# Reading a nanobody interface with single-stranded DNA-binding protein

Target, single-stranded DNA-binding protein: MKYIVSRIERVKKEGKAKETGNPYSLDFTNITVLVPVSDTDQYGSKETTYQYGSADNFAKLDALRGKLPCEVEMDLGIEMDKYGNPKTVFTDVKLPQAIKA

Starting nanobody (VHH): QVQLQESGGGLVQPGGSLRLSCAASGFTYSIPEERWYRQAPGEEREFVAFILVSSGSTNYADSVKGRFTISRDNGKNTLYLQMNSLKPEDTAVYFCVATDLLKEQSWGQGTQVTVSS

Modelled complex:
């Protein structure tokens, strides 16, 4: 499906929460897309964000630098969180074949 | 405005079967996620089944695996829950839930399922 991608973010962070001491680890790539809205009280676009694999996937999207917002073909899929609950993520990102001199 | 209408609930004996339906309308966006939840009297809502509309991938609560099947007819925009080998503990109000691309949820009104002798 085609989405208008507005932002790509790498998140890789580890540590312990200062207040609880519990360890935490964040390791993902976020893709934010524009969703058109038009109703009685608003028009324009809203943003929505889904993860796209680990932070390592950030580099796979480097062809998009300087080109956002742009249309990207990608799919939604399921990943399981650490509690065994399903969550929806972006998968199968197909970058445009824009090879220019 | 999103509208969800459940049907197919009723009274059934233990070991019996029911098929719940949820008709959906009024969506302005793709609906990637559909779920069934249930709530017994005096208890919290409990996850039952999940389907990712684009792929047909499914997930189930352990308490219903092998007995319940979530499915979808894309042509009718209708979600189903086939419930087999029903037990008294399956007695609850069953809700269908749709989650849109903005992660906003819409809930149906619920349909009562009663499993009793």
């Amino acid at each position: 499906m085609k989405y208008i991608v507005s932002r790509i973010e790498r998140v890789k962070k580890e540590g312990k929460a200062k207040e609880t001491g519990n360890p935490y680890s964040l390791d993902f790539t976020n893709i934010t897309v524009l969703v058109p809205v038009s109703d009685t009280d608003q028009y324009g676009s809203k943003e929505t964000t889904y993860q796209y694999g680990s932070a390592d996937n950030f580099a796979k999207l480097d062809a998009l630098r300087g080109k956002l917002p742009c249309e990207v073909e990608m799919d939604l899929g399921i990943e399981m969180d650490k509690y065994g609950n399903p969550k929806t993520v972006f998968t199968d990102v197909k970058l445009p074949q824009a090879i220019k001199a | 405005q999103v509208q969800l209408q459940e049907s197919g609930g009723g009274l059934v004996q233990p070991g019996g079967s029911l098929r719940l339906s949820c008709a959906a309308s009024g969506f302005t966006y793709s609906i990637p996620e559909e779920r069934w939840y249930r709530q017994a009297p005096g208890e919290e809502r409990e996850f039952v089944a999940f389907i990712l509309v684009s792929s047909g991938s499914t997930n189930y609560a352990d308490s219903v695996k092998g007995r319940f099947t979530i499915s979808r007819d894309n042509g009718k925009n209708t979600l189903y829950l086939q419930m087999n080998s029903l037990k008294p503990e399956d007695t609850a109000v069953y809700f269908c839930v749709a989650t849109d691309l903005l992660k906003e949820q819409s809930w149906g009104q619920g349909t009562q399922v009663t499993v009793s002798s």

The site lies on the target's strands. It takes in Tyr3, Val35, Lys46 to Tyr50, Leu76 to Ile78, Met80 and Asn85 to Thr88. Residues are numbered sequentially along each chain, not by an antibody scheme.

All structures and binding effects described here are computed, not measured. Each trial makes one swap in the baseline, the best design so far, and is compared with it.

## Trial 1

What does L101T, in the binder's CDR3, do to binding?

Result: Predicted binding stays about the same, and the baseline stands. Leu101 lies against target Tyr3 and makes backbone hydrogen bonds to Thr48 and Tyr50. Threonine keeps the Thr48 bond and meets Val35 instead of Tyr3. New contacts elsewhere, including binder Leu102 with target Val37, may offset the losses.

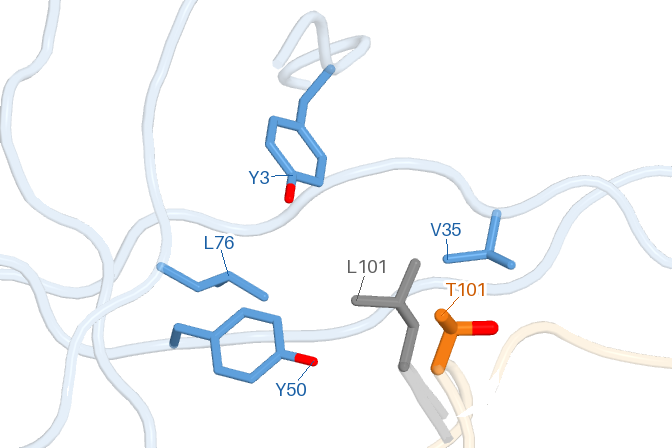
L101T near target Tyr3, Val35, Tyr50 and Leu76, with the old side chain gray, the new one orange and target residues blue. Dashes in these pictures mark polar contacts in a single prediction; a bond that most other predictions lack is treated as absent in the text.

## Trial 2

What happens when L102G removes the next CDR3 side chain?

Result: The design is predicted to bind much more weakly and is dropped. Leu102 rests against target Val35 and Lys46, whereas the glycine variant cannot be placed reliably on the target. Losing a hydrophobic anchor and loosening the loop could both contribute.

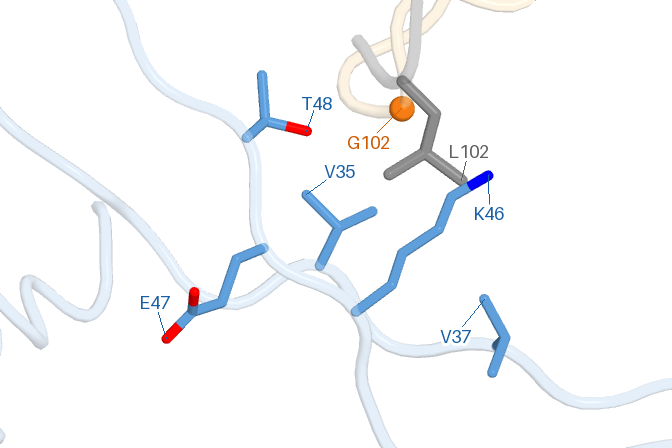
L102G with target Val35, Val37 and Lys46 to Thr48.

## Trial 3

How does R35Y, in the binder's CDR1, fare?

Result: Weaker binding is predicted, so arginine stays. Arg35 only grazes target Pro86, and tyrosine makes no consistent contact with the target. So small a contact change does not readily explain the loss.

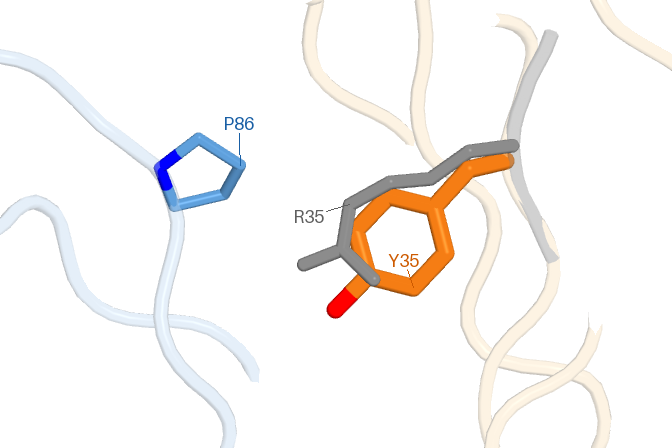
R35Y beside target Pro86.

## Trial 4

What comes of adding a hydroxyl in CDR2 with F50Y?

Result: There is little predicted change, and the baseline is kept. Both rings cover target Ile78 and Pro86. Tyrosine adds a hydrogen bond to Thr88, and binder Arg35 gains one to the Pro86 backbone. However, binder Glu33 and Leu101 lose their packing with target Thr88 and Tyr3, respectively, so the effects may cancel.

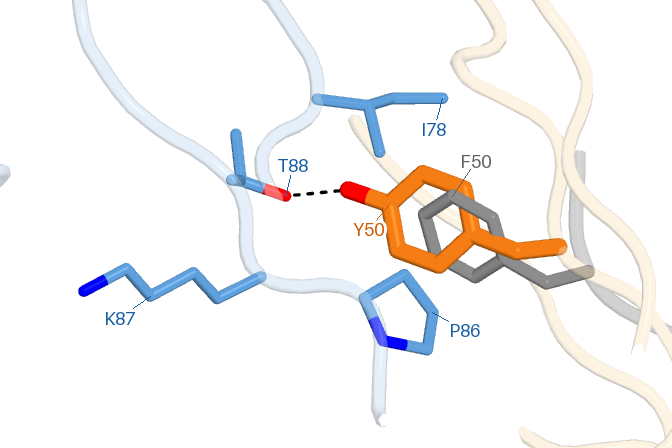
F50Y with target Ile78, Pro86, Lys87 and Thr88.

## Trial 5

What is the effect of E33S, which shortens and neutralizes a CDR1 side chain?

Result: The variant is predicted to bind about as tightly as the baseline and is not adopted. Glu33 both hydrogen-bonds to target Thr88 and lies against it, while serine only skims it. The bond seems dispensable, perhaps because binder Leu101 gains contact with target Val35 and Tyr50.

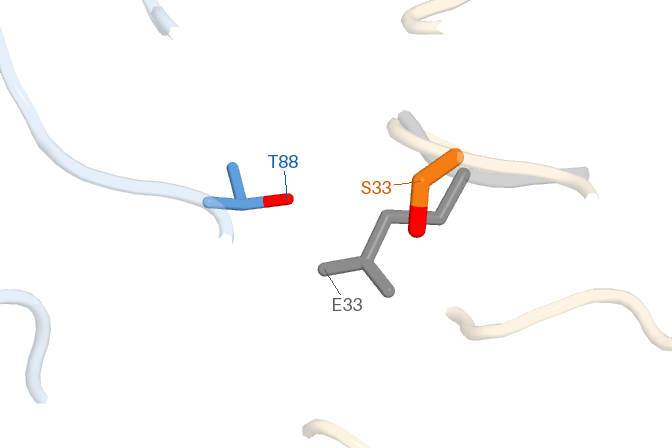
E33S next to target Thr88.

## Trial 6

How does binding respond to S57R in CDR2?

Result: Predicted affinity hardly moves, so serine remains. Ser57 brushes target Ile78, and the longer arginine settles against it. The added contact may merely repay the cost of restraining a flexible, charged side chain.

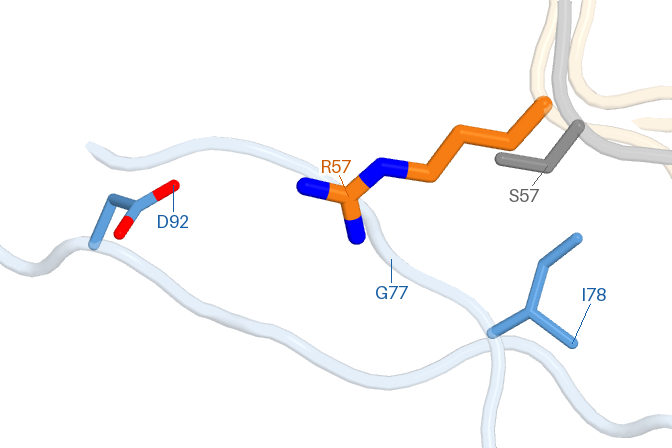
S57R near target Gly77, Ile78 and Asp92.

## Trial 7

What follows when L101R puts a charge into CDR3?

Result: The model predicts essentially unchanged binding, and Leu101 stays. Arginine loses the contact with target Tyr3 and the backbone bond to Tyr50 but, like threonine, keeps the backbone bond to Thr48. That such different residues are tolerated suggests the main chain matters more here than the side chain.

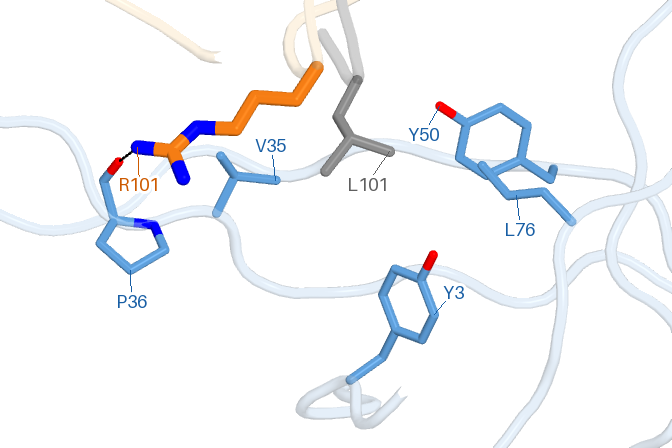
L101R with target Tyr3, Val35, Pro36, Tyr50 and Leu76.

## Trial 8

How does R35K, exchanging one positive CDR1 residue for another, compare?

Result: The two designs are predicted to bind about equally, leaving the baseline in place. Lysine gives up arginine's faint touch on target Pro86, while binder Leu101 gains contact with target Tyr50. Tyrosine also lacked steady contact here yet fared worse, so charge or flexibility may be what counts.

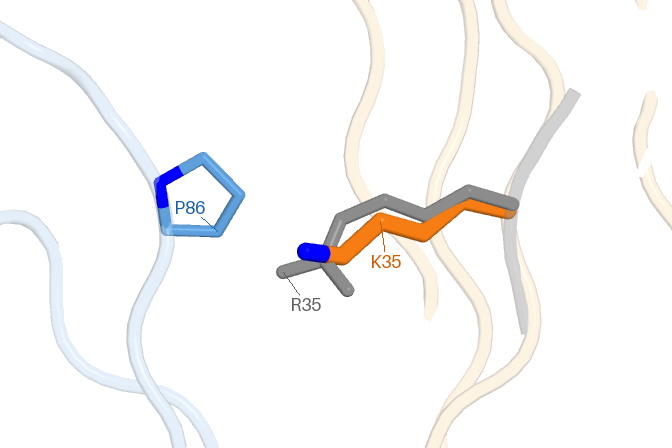
R35K beside target Pro86.

## Trial 9

What does K103V, in CDR3, do?

Result: This design is predicted to bind more weakly and is set aside. Lys103 hydrogen-bonds to the backbone of target Thr49 and lies along Tyr50. Valine, short and nonpolar, only just reaches Thr48 and Tyr50, and binder Leu101 also loses its backbone bond to Tyr50. Despite gains around target Val35 and Val37, the loop probably grips this strand less well.

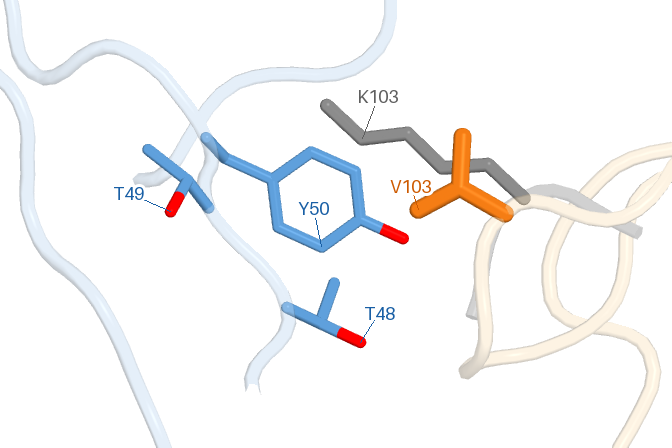
K103V with target Thr48, Thr49 and Tyr50.

## Trial 10

What happens when Y29V replaces a CDR1 ring with a small branched side chain?

Result: The design is predicted to bind more tightly and becomes the baseline. Tyr29 leans on target Val37, whereas valine makes only glancing contact with Val35 and Val37. Meanwhile, binder Leu101 gains contact with target Val35 and Tyr50. Less bulk may let CDR3 seat better, though E33S brought the same Leu101 gains without benefit, so they are not a full explanation.

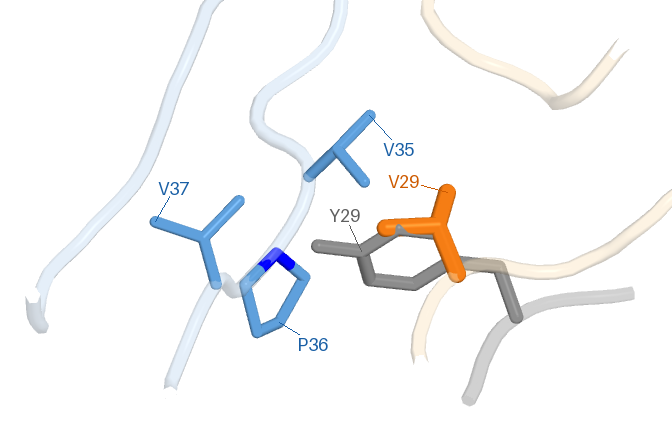
Y29V near target Val35, Pro36 and Val37.

## Trial 11

How does E33D, a shorter acid in CDR1, fare?

Result: Predicted binding weakens, and Glu33 is retained. Aspartate still hydrogen-bonds to target Thr88 but no longer nestles against it, and binder Asn59 loses contact with target Pro86. Since serine was tolerated on the earlier baseline, shortness alone is an unlikely cause. A charge held closer to the backbone may fit poorly.

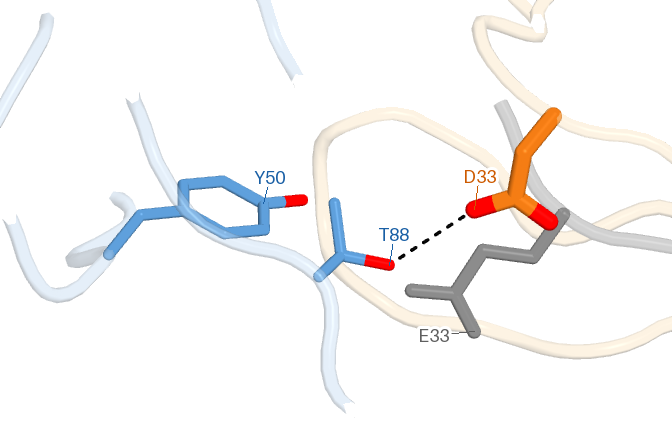
E33D with target Tyr50 and Thr88.

## Trial 12

What is the effect of placing a phenol ring in CDR3 with L102Y?

Result: Much weaker binding is predicted, and the swap is discarded. Tyrosine keeps leucine's contacts with target Val35 and Lys46, adds Val37 and hydrogen-bonds to the Pro36 backbone. Yet binder Leu101 loses target Tyr3 and its backbone bond to Tyr50, and binder Pro32 leaves target Leu76. Accommodating the tyrosine may pull the rest of the interface out of position.

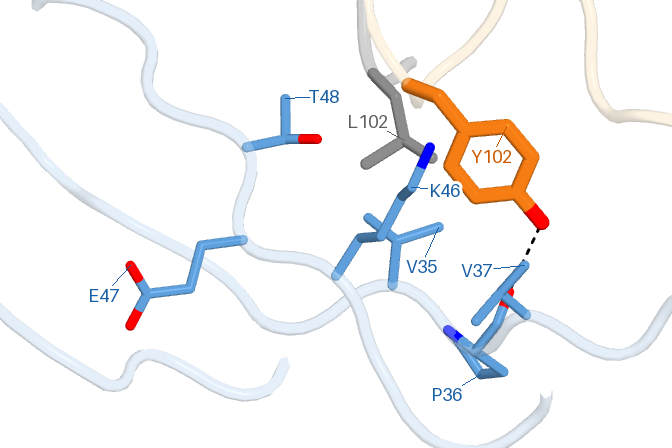
L102Y among target Val35 to Val37 and Lys46 to Thr48.

## Trial 13

What comes of F50Q, which trades a CDR2 ring for an amide?

Result: The variant is predicted to bind more weakly, so Phe50 stays. Glutamine reaches target Ile78 but not Pro86, and binder Glu33, Ser57 and Asn59 all lose packing contacts. With tyrosine tolerated earlier, the likely need is an aromatic face broad enough to span this nonpolar patch.

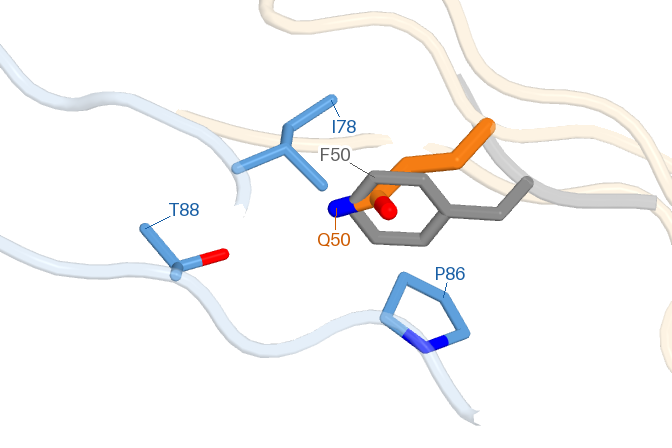
F50Q with target Ile78, Pro86 and Thr88.

## Trial 14

How does binding respond to D100M in CDR3?

Result: The prediction is for weaker binding, and the baseline holds. Aspartate and methionine alike have only marginal contact with target Tyr50. Binder Arg35 gains a bond to the target's Pro86 backbone, but binder Pro32 and Glu33 lose packing with target Leu76 and Thr88. The effect is probably indirect, perhaps through loop shape.

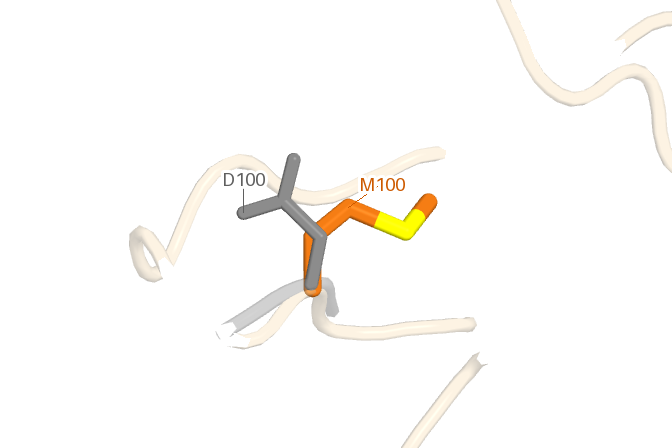
D100M, with no target residue close enough to be drawn.

## Trial 15

What does P32V do in CDR1?

Result: This design is predicted to bind more tightly and takes over as the baseline, carrying Y29V with it. Valine, like proline, sits against target Leu76. Binder Arg35 gains a hydrogen bond to the target's Pro86 backbone, while binder Glu33 loses packing with Thr88. F50Y and D100M shared those shifts without improving, so the benefit may instead come from freeing the backbone while keeping a hydrophobic partner for Leu76.

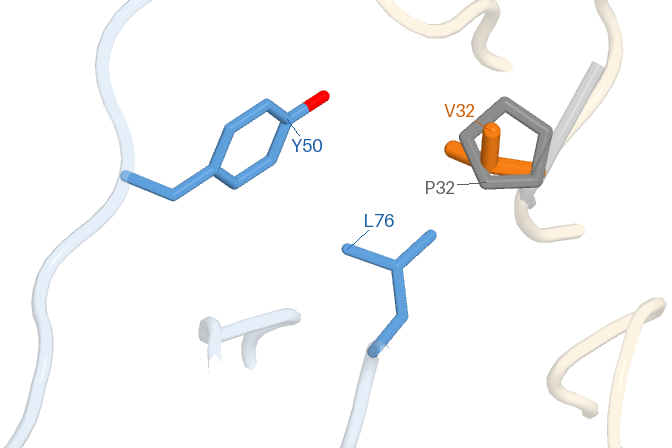
P32V near target Tyr50 and Leu76.

## Trial 16

How does R35H, in CDR1, compare?

Result: Binding is predicted to weaken, and arginine is kept. In this baseline Arg35 hydrogen-bonds to the backbone of target Pro86, while histidine finds no lasting contact. Binder Phe47 and Asn59 lose target Pro86 and Met80, respectively, despite gains at binder Val29 and Ser54. Across the swaps here, a long, flexible, positive side chain appears to suit better than a ring.

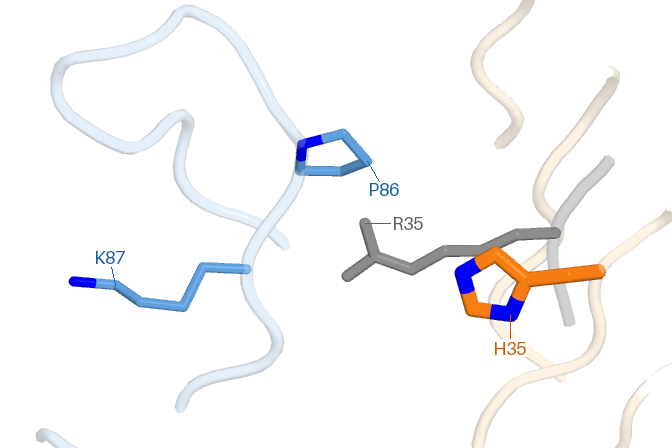
R35H with target Pro86 and Lys87.

## Trial 17

What follows from L102F in CDR3?

Result: Predicted binding is about level, so Leu102 remains. Phenylalanine keeps leucine's current contacts with target Val35, Lys46 and Thr48 and adds Val37 and Glu47, while binder Leu101 loses target Tyr3. A ring evidently can fit. That points to the hydroxyl as tyrosine's problem, although the two were tried on different baselines.

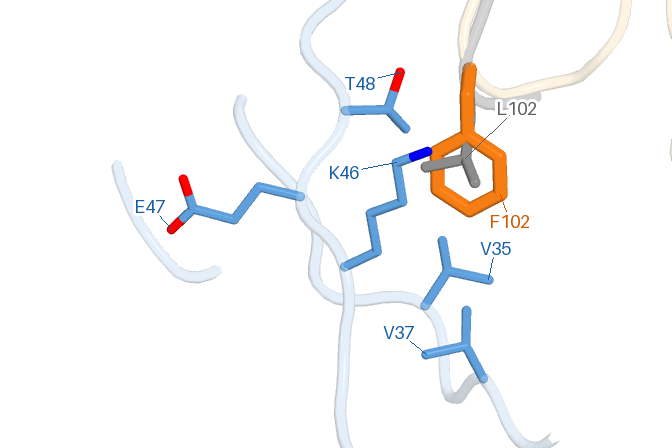
L102F with target Val35, Val37 and Lys46 to Thr48.

## The final design

The best design combines Y29V and P32V. It is predicted to bind much more tightly than the starting nanobody, and its interface is modelled with confidence.

Final sequence: QVQLQESGGGLVQPGGSLRLSCAASGFTVSIVEERWYRQAPGEEREFVAFILVSSGSTNYADSVKGRFTISRDNGKNTLYLQMNSLKPEDTAVYFCVATDLLKEQSWGQGTQVTVSS

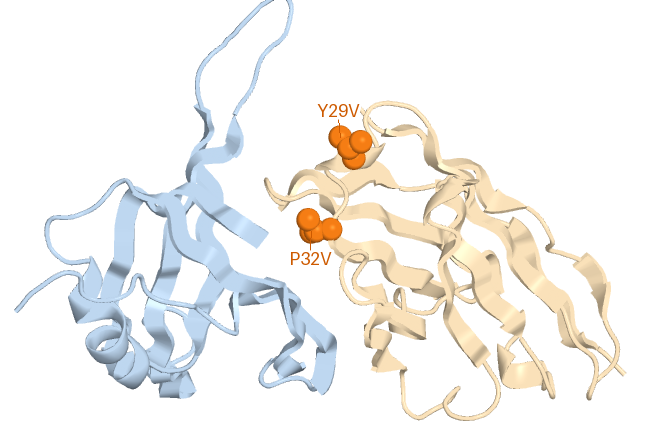
The whole final complex, with the target pale blue, the binder pale orange and the side chains that differ from the start shown as orange spheres.

## What this target wants from a binder

The predictions favor a CDR3 held against the target's Lys46 to Tyr50 strand. Binder position 101 supplies backbone hydrogen bonds and accepts varied side chains. Position 102 needs a sizeable nonpolar residue, leucine or phenylalanine, against target Val35 and Lys46. At 103, lysine reaches the target's Thr49 backbone and Tyr50.

On the target's Ile78 and Pro86 patch, the predictions favor an aromatic ring at binder position 50, supported by binder Phe47, Leu52, Ser57 and Asn59. In CDR1 they favor valine at 29 and at 32, the latter facing target Leu76, along with glutamate or serine at 33 and arginine or lysine at 35.

In the binder, they argue against glycine or tyrosine at 102, valine at 103, methionine at 100, glutamine at 50, aspartate at 33, and tyrosine or histidine at 35. Extra contacts at a swapped residue do not by themselves improve predicted binding, so judge each swap by how the whole interface responds.